Nanobody design against the Jupbevirus coat protein

A strand lined with small, mostly nonpolar side chains gives a binder little to grip beyond backbone hydrogen-bonding groups and modest patches of hydrocarbon. That is the problem posed by this site near the N-terminus of the Jupbevirus coat protein, approached here with a nanobody. All structures and outcomes described are computed predictions, and none is an experimental measurement.

Target sequence: MAIANVVIADATPVTPVNHTFVPIADGKNMRWINDTGAQTLAGQETLAVDVNRSVNAKEPHTSSLKIYDPVEILGVGGTYAVDHSCSSDVRFKFATNSTAQERLNQVRMTKNALTALETYLSGPIPWL

Starting nanobody: QVQLVESGGGLVQTGGSLRLSCAASGRTISDYAMGWFRQAPGKEREFVSSINSDGTVMFYANSVKGRFTISRDNAKNTVYLQMNSLKAEDTAVYYCAAAEEYDLGKLDPEDYDYWGQGTQVTVSS

Structure prediction before any mutation:
């Protein structure tokens, strides 16, 4: 896959905020950063996609998608640091003999489940 | 079949802005990924930008990032390209394209099933 700048909208009410990820590495280990508003390297958002295809029967094929979203705070004396962060890590493991359709189905079902369960997954106490 | 018609091209000075529109007919584009490509004289068609079906993920070529914005209005069956801070190197015929699949990761012209006829954008100093 050719690598490009990726803009991903969030769920901010009324006007979603766009997060712009600029590519810093391509190939099987794709990496993007969003440094908009970041005061430190640790405060940059990151997006990572890894695709690994096994050549032996003992290791599965894997694909992963990771998003890291830190929040900085201005400390005493005017120094910025990461105050807290959220992250997501989605990993797919595919049998070495899986078909392309089986792998696509696994990814598609995950996407559809995230859509259906978005409020539950993001809520602080969904079981109450 | 999806029919795509681009409009809004024209002549503009360096630093200026244009807004391109791509009106779709025949089918709704609500299930389509949409893209913009451009072709300058003597060059191959190149990727400019793409947007997924609900408008939540956008891709931009490095040459246009921060200057161009892709958007869509599925109710009007239309895709837009807002072009700001135009440069002479943006001079090209701009094409709208649609892909029946969701996958935006393929940025080659061969990944798209339907194409418009193009609209000329000329940037002069």
């Amino acid at each position: 896959m050719a690598i490009a700048n990726v803009v991903i909208a969030d769920a901010t009410p009324v006007t979603p905020v766009n997060h712009t990820f600029v590519p810093i590495a391509d190939g099987k280990n794709m990496r993007w950063i969003n440094d908009t508003g970041a005061q430190t390297l640790a405060g940059q958002e990151t997006l990572a996609v890894d695709v690994n295809r096994s050549v032996n029967a003992k290791e599965p094929h894997t694909s992963s998608l990771k998003i890291y979203d830190p929040v900085e705070i201005l400390g005493v004396g005017g120094t910025y640091a990461v105050d807290h962060s959220c992250s997501s890590d989605v990993r797919f493991k595919f049998a070495t003999n899986s078909t392309a359709q089986e792998r696509l189905n696994q990814v598609r079902m995950t996407k559809n489940a995230l859509t259906a369960l978005e409020t539950y997954l993001s809520g602080p106490i969904p079981w109450l | 079949q999806v029919q795509l018609v681009e409009s809004g091209g024209g002549l503009v000075q360096t630093g200026g802005s244009l807004r391109l529109s791509c009106a779709a007919s025949g089918r709704t584009i609500s299930d389509y990924a949409m893209g913009w490509f451009r072709q300058a004289p003597g060059k191959e068609r190149e990727f400019v930008s793409s947007i997924n079906s609900d408008g939540t993920v956008m891709f931009y070529a490095n040459s246009v990032k921060g200057r161009f914005t892709i958007s869509r209005d599925n109710a009007k069956n239309t895709v837009y390209l807002q072009m700001n801070s135009l440069k002479a190197e943006d001079t090209a015929v701009y094409y709208c394209a649609a892909a029946e699949e969701y996958d935006l990761g393929k940025l080659d012209p061969e990944d798209y099933d339907y194409w418009g006829q193009g609209t000329q954008v000329t940037v002069s100093s």

Numbering is sequential along each chain, with no antibody scheme applied. Mutations are always in the binder, and each step is compared with the template, the best design so far.

At the start, the binder's CDR2 and adjoining framework run alongside the target strand. Binder Thr56, Met58 and Tyr60 pair backbone to backbone with target Ala9, Val7 and Asn5, respectively. Binder Val57, Phe59, Lys65 and Leu107 add packing along the same stretch.

Step 1 is p.Val57Met + p.Met58Ile. Binder Val57 rests on target Ile8, while the methionine both hydrogen-bonds to target Val7 and lies against it. The variant ranks far lower, and the model cannot place it reliably. Extra length at 57 or branching at 58 may disturb the strand pairing, but the effects cannot be separated.

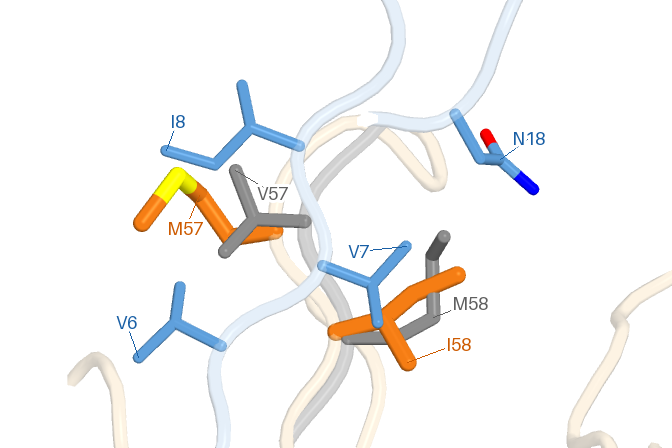
The mutations p.Val57Met + p.Met58Ile are overlaid on the earlier pose, with old side chains gray, new ones orange and target Val6, Val7, Ile8 and Asn18 blue. Each close-up shows one of several predicted models, with close polar atoms joined by dashes; a bond that most other predictions lack is treated as absent in the text.

Step 2, p.Met58Trp, changes only the side chain lying against target Val7. Predicted binding is greatly reduced, and no dependable complex emerges. A rigid indole probably fits poorly where a slender, flexible methionine can adapt.

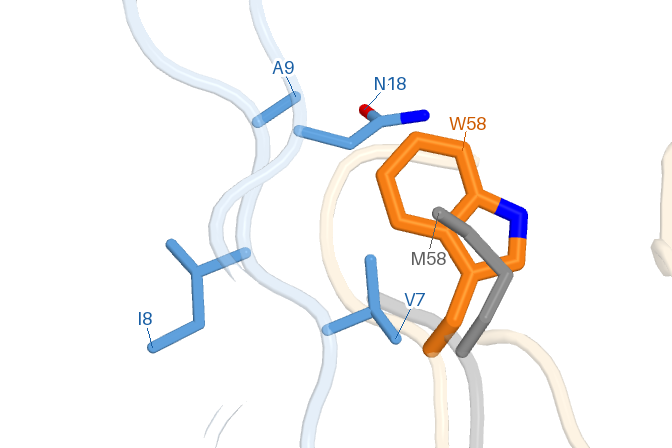
The p.Met58Trp site is shown with target Val7, Ile8, Ala9 and Asn18.

Step 3 combines p.Thr56Tyr + p.Ala99Lys + p.Tyr102Glu + p.Gly105Phe. Binder Thr56 pairs with target Ala9, binder Tyr102 grazes target Arg108 and Lys111, and the alanine and glycine have no lasting contact. The modelled interface improves, and this variant becomes the template. Binder Tyr56 keeps the backbone bond and now also leans on target Ala9, while binder Phe105 reaches target Met30 and Trp32. The new lysine and glutamate find no steady partner. Added nonpolar burial is a plausible cause, though no single mutation can be credited.

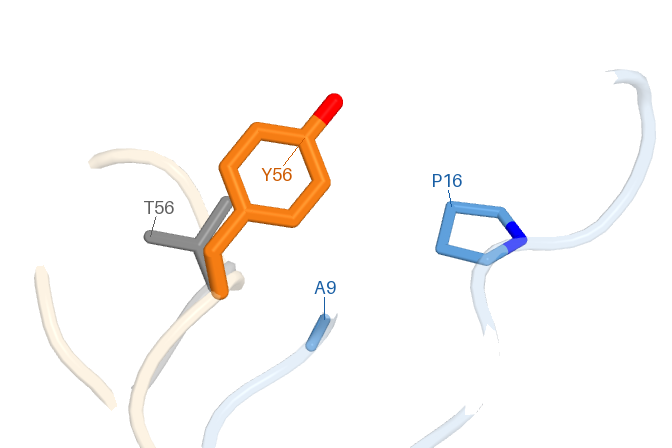
The p.Thr56Tyr mutation appears beside target Ala9 and Pro16.

In step 4, p.Val57Pro + p.Phe59Arg replaces the valine on target Ile8 and the ring covering target Ala4 and Val6. The calculation strongly disfavors the pair and leaves its placement uncertain. Proline removes a backbone NH and suits strands poorly, while arginine brings charge to a nonpolar patch, so either could be responsible.

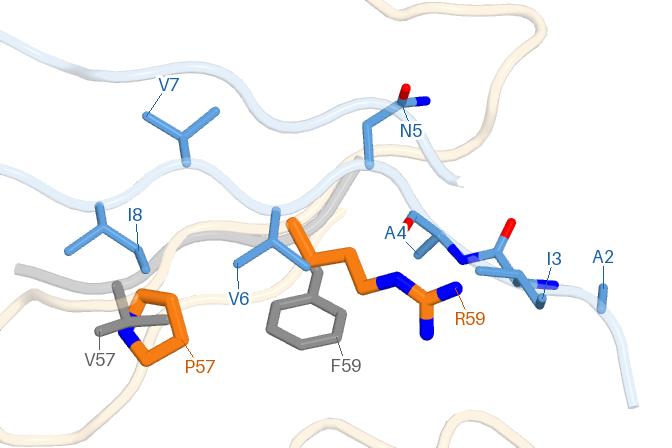
The earlier pose carries p.Val57Pro + p.Phe59Arg alongside target Ala2 through Ile8.

Step 5 is p.Tyr56Trp + p.Phe59Pro + p.Phe105Met + p.Leu107Gln. On the target, the outgoing residues touch Ala9, Ala4 and Val6, Met30 and Trp32, and Ala2, in that order. By the model, the variant is far less likely to bind, and it has no trustworthy bound structure. Proline within the pairing strand is a reasonable suspect, although several hydrophobic contacts change together.

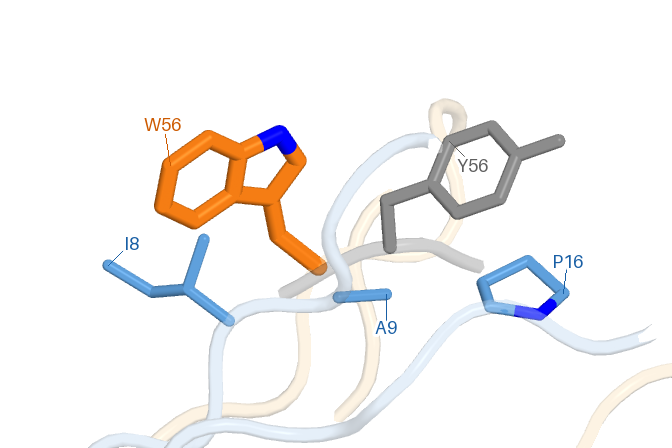
The p.Tyr56Trp mutation is superimposed on the earlier pose near target Ile8, Ala9 and Pro16.

Step 6, p.Met58Val + p.Leu107Ile, alters the residues lying against target Val7 and Ala2. It ranks far below the template, without a settled binding geometry. Both replacements remain hydrophobic but branch close to the backbone, which suggests that shape matters at one or both positions.

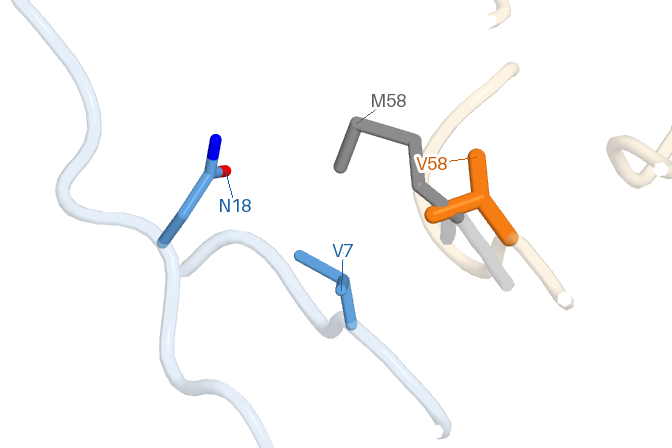
Target Val7 and Asn18 are drawn around p.Met58Val.

Step 7 makes p.Glu100Pro + p.Asp111Thr in CDR3, where neither original residue steadily touches the target. Predicted binding is improved, and both mutations enter the template. The new residues also stay off the target, but salt bridges appear from binder Glu101 to target Lys111 and from binder Glu102 to target Arg108. The effect seems indirect: a stiffer loop, or one with fewer competing negative charges, may present its glutamates better to the target helix.

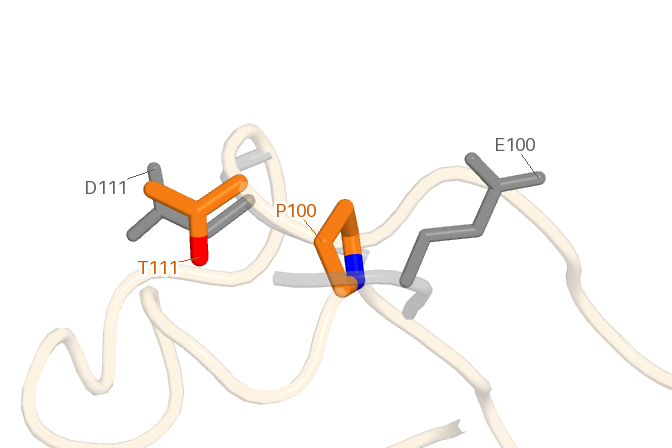
The binder mutations p.Glu100Pro + p.Asp111Thr are shown with no target residue near enough to draw.

Step 8, p.Tyr112Phe, removes a hydroxyl from a residue with no persistent target contact. The modelled interface deteriorates. The phenylalanine makes no steady contact either, yet the salt bridges to the helix disappear, as does the packing of binder Leu107 on target Ala4. The hydroxyl may help hold CDR3 in shape.

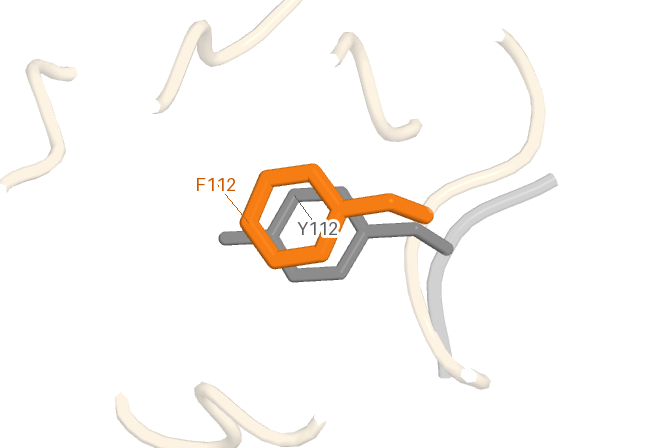
The p.Tyr112Phe site appears without any nearby target residue.

Step 9 is p.Val57Tyr + p.Glu102Gln. The valine now only brushes target Val6, Val7 and Ile8, whereas the glutamate lies on target Leu104 and pairs with target Arg108. The variant is heavily disfavored by the calculation, which yields no reliable arrangement. Glutamine cannot form the salt bridge, and tyrosine may crowd the strand; either might explain the loss.

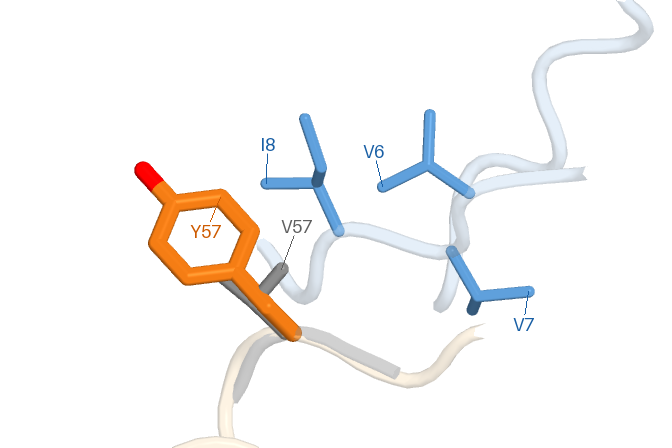
The p.Val57Tyr mutation is laid over the earlier pose beside target Val6, Val7 and Ile8.

Step 10 introduces p.Tyr56Arg + p.Glu101Phe + p.Phe105Leu + p.Leu107Arg. The old residues' target partners are Ala9 for the tyrosine, Lys111 for the glutamate, Met1, Met30 and Trp32 for the phenylalanine, and Ala2 and Ala4 for the leucine. Predicted binding is sharply reduced. Binder Arg56 retains the contacts with target Ala9, and binder Arg107 hydrogen-bonds to the backbone of target Ala2 while lying on its neighbors Ile3 and Ala4. However, binder Phe101 only skims target Lys111, and binder Leu105 misses target Met1. The lost salt bridge and thinner packing may outweigh the gains.

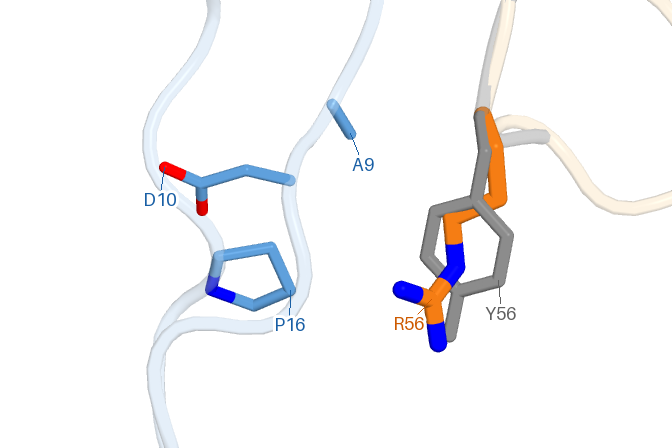
The p.Tyr56Arg mutation is seen with target Ala9, Asp10 and Pro16.

Step 11, p.Tyr56Gly, removes the side chain resting on target Ala9. Predicted binding is essentially unchanged, and the template keeps its tyrosine. Glycine loses the packing but preserves the backbone hydrogen bond, so the ring appears to contribute little.

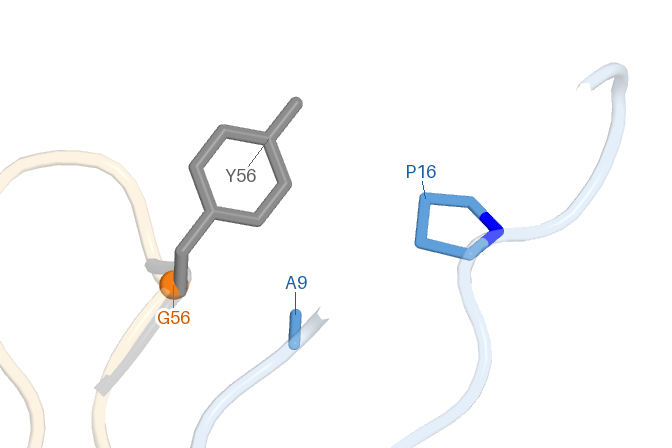
Target Ala9 and Pro16 are shown next to p.Tyr56Gly.

Step 12 is p.Tyr56Arg + p.Val57Phe + p.Phe105Ser + p.Leu107Lys. The outgoing CDR2 residues touch target Ala9 and, lightly, Val6 through Ile8; the CDR3 pair covers target Met1, Ala2, Ala4, Met30 and Trp32. The design ranks far lower and cannot be positioned with confidence. Polar replacements probably suit that nonpolar surface badly, though bulk at binder position 57 could also contribute.

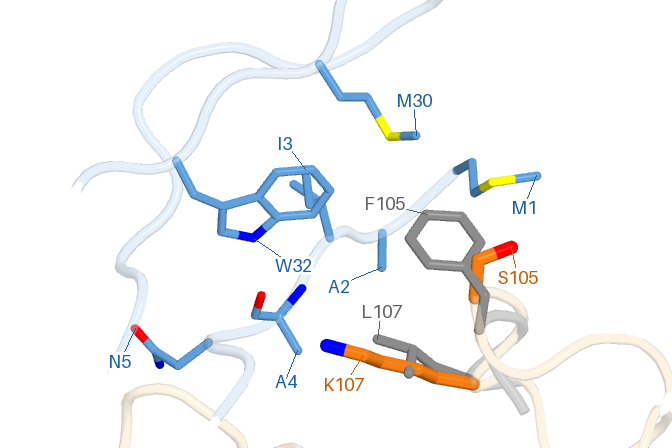
The earlier pose displays p.Phe105Ser + p.Leu107Lys with target Met1 through Asn5, Met30 and Trp32.

Step 13 applies p.Met58Ser + p.Glu101Tyr + p.Phe105Asp + p.Leu107Trp. These positions supply the contact with target Val7, the salt bridge to target Lys111 and the same CDR3 cover over the nonpolar patch. The model finds binding much less likely and offers no credible complex. Lost packing, lost charge pairing and a carboxylate facing hydrophobic residues are all possible causes.

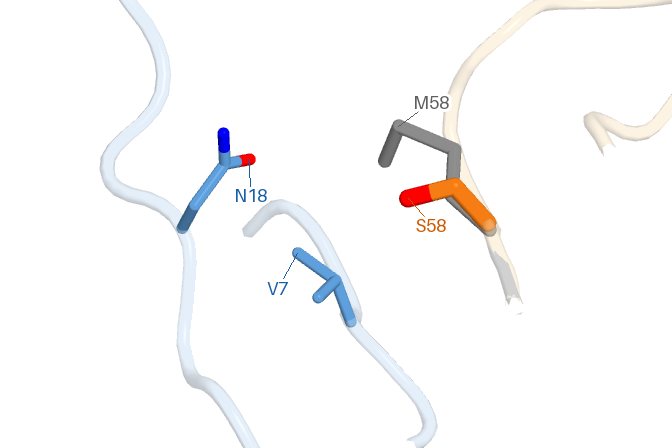
The p.Met58Ser mutation is drawn with target Val7 and Asn18.

In step 14, p.Phe59Val + p.Phe105Tyr changes the ring on target Ala4 and Val6 and the ring on target Met1, Met30 and Trp32. The calculation disfavors the combination. Binder Val59 only just reaches target Ala4 and Asn5, and binder Tyr105 retains target Met1 alone. Valine seems too short to replace the ring, and the added hydroxyl may shift the other side chain.

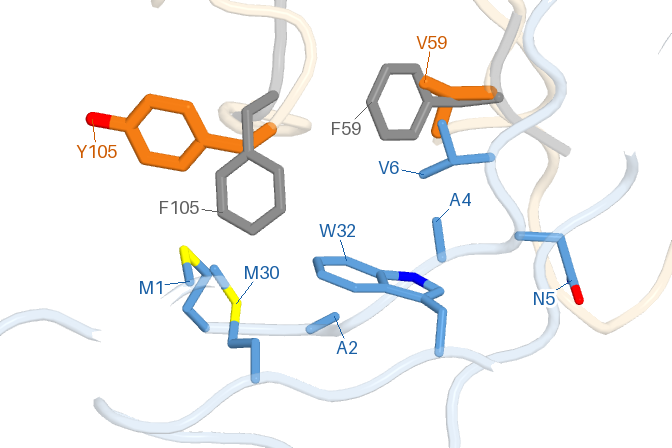
The mutations p.Phe59Val + p.Phe105Tyr appear among target residues including Met1, Ala4, Val6, Met30 and Trp32.

Step 15 is p.Met58Phe + p.Phe59Tyr + p.Glu101Asp + p.Phe105Val. On the target, the original residues meet Val7, Ala4 and Val6, Lys111, and the Met1, Met30 and Trp32 cluster, respectively. The modelled interface deteriorates greatly. The new aromatics preserve the strand contacts, and binder Val105 touches target Ile3 and Trp32 while gaining a backbone bond to target Ala4. But binder Asp101 has no steady partner, and binder Glu102 loses its bridge to target Arg108. A shorter acid and a shifted CDR3 plausibly disengage the helix.

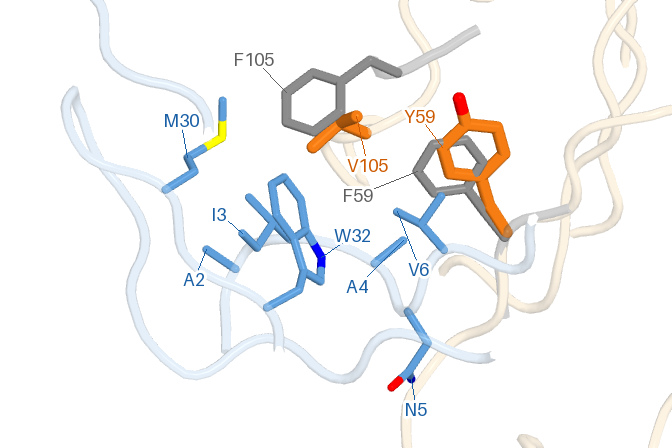
The mutations p.Phe59Tyr + p.Phe105Val are shown with target Ala2 through Val6, Met30 and Trp32.

Step 16, p.Ala33Gly, removes a methyl group from a CDR1 residue that has no sustained contact with the target. The change is favored by the calculation and joins the template. Glycine makes no steady contact either, so the contacts do not explain the gain.

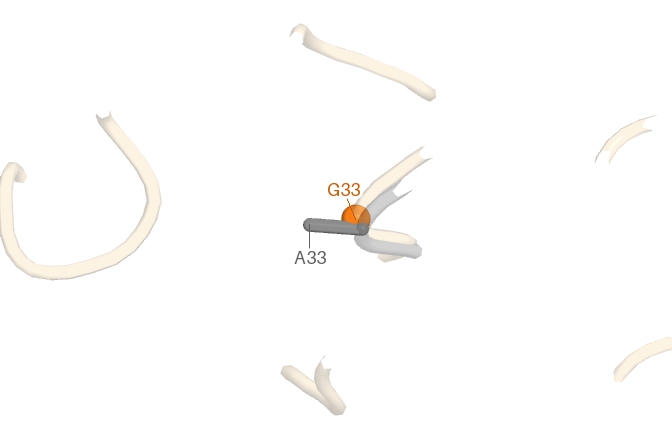
The p.Ala33Gly site is shown with no target residue within drawing range.

Step 17, p.Tyr56Phe, takes the hydroxyl off the ring beside target Ala9. The variant ranks about level with the template, which is retained. Phenylalanine keeps the backbone bond and the packing, suggesting that the hydroxyl is dispensable.

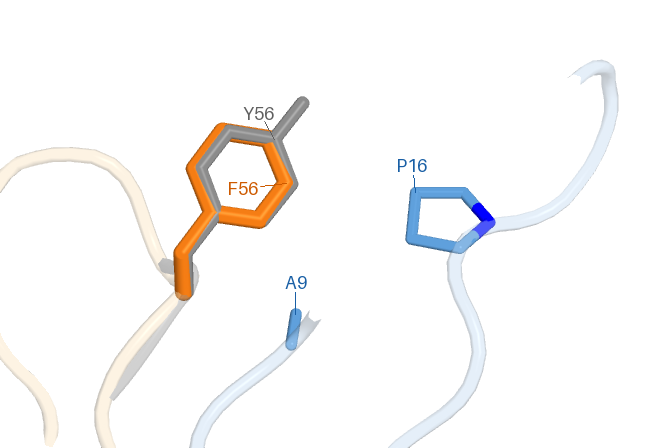
The p.Tyr56Phe mutation is pictured with target Ala9 and Pro16.

The best design overall is the template from step 16, carrying p.Ala33Gly + p.Thr56Tyr + p.Ala99Lys + p.Glu100Pro + p.Tyr102Glu + p.Gly105Phe + p.Asp111Thr. It ranks far above the starting nanobody, and its interface is predicted with confidence.

Final nanobody: QVQLVESGGGLVQTGGSLRLSCAASGRTISDYGMGWFRQAPGKEREFVSSINSDGYVMFYANSVKGRFTISRDNAKNTVYLQMNSLKAEDTAVYYCAAKPEEDLFKLDPETYDYWGQGTQVTVSS

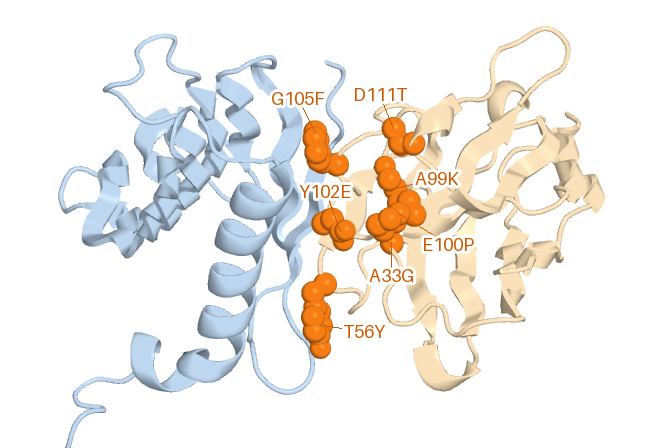
The whole final complex shows the target in pale blue and the binder in pale orange, with side chains that differ from the start as orange spheres.

The predictions favor a binder that pairs with the target strand and supports that pairing with CDR3. Binder positions 56, 58 and 60 supply backbone bonds to target Ala9, Val7 and Asn5, with binder Lys65 also resting on that asparagine. Position 56 accepts tyrosine, phenylalanine or glycine. Binder Val57, Met58 and Phe59 are best kept, since every variant altering them ranks lower, although only tryptophan at 58 is tested alone.

In CDR3, the model favors glutamates at 101 and 102, facing target Lys111 and Arg108, and hydrophobic residues at 105 and 107. In the final complex, binder Phe105 lies on target Met1, and binder Leu107 covers target Ala2, Ile3 and Ala4. Away from the contacts, it prefers binder Gly33, Tyr112 and the pairing of Pro100 with Thr111. The changes to avoid, judged mostly from combined mutations, are proline or added bulk in the middle of the binder's pairing strand, charged groups against the target's nonpolar patch, and anything that pulls the glutamates away from its helix.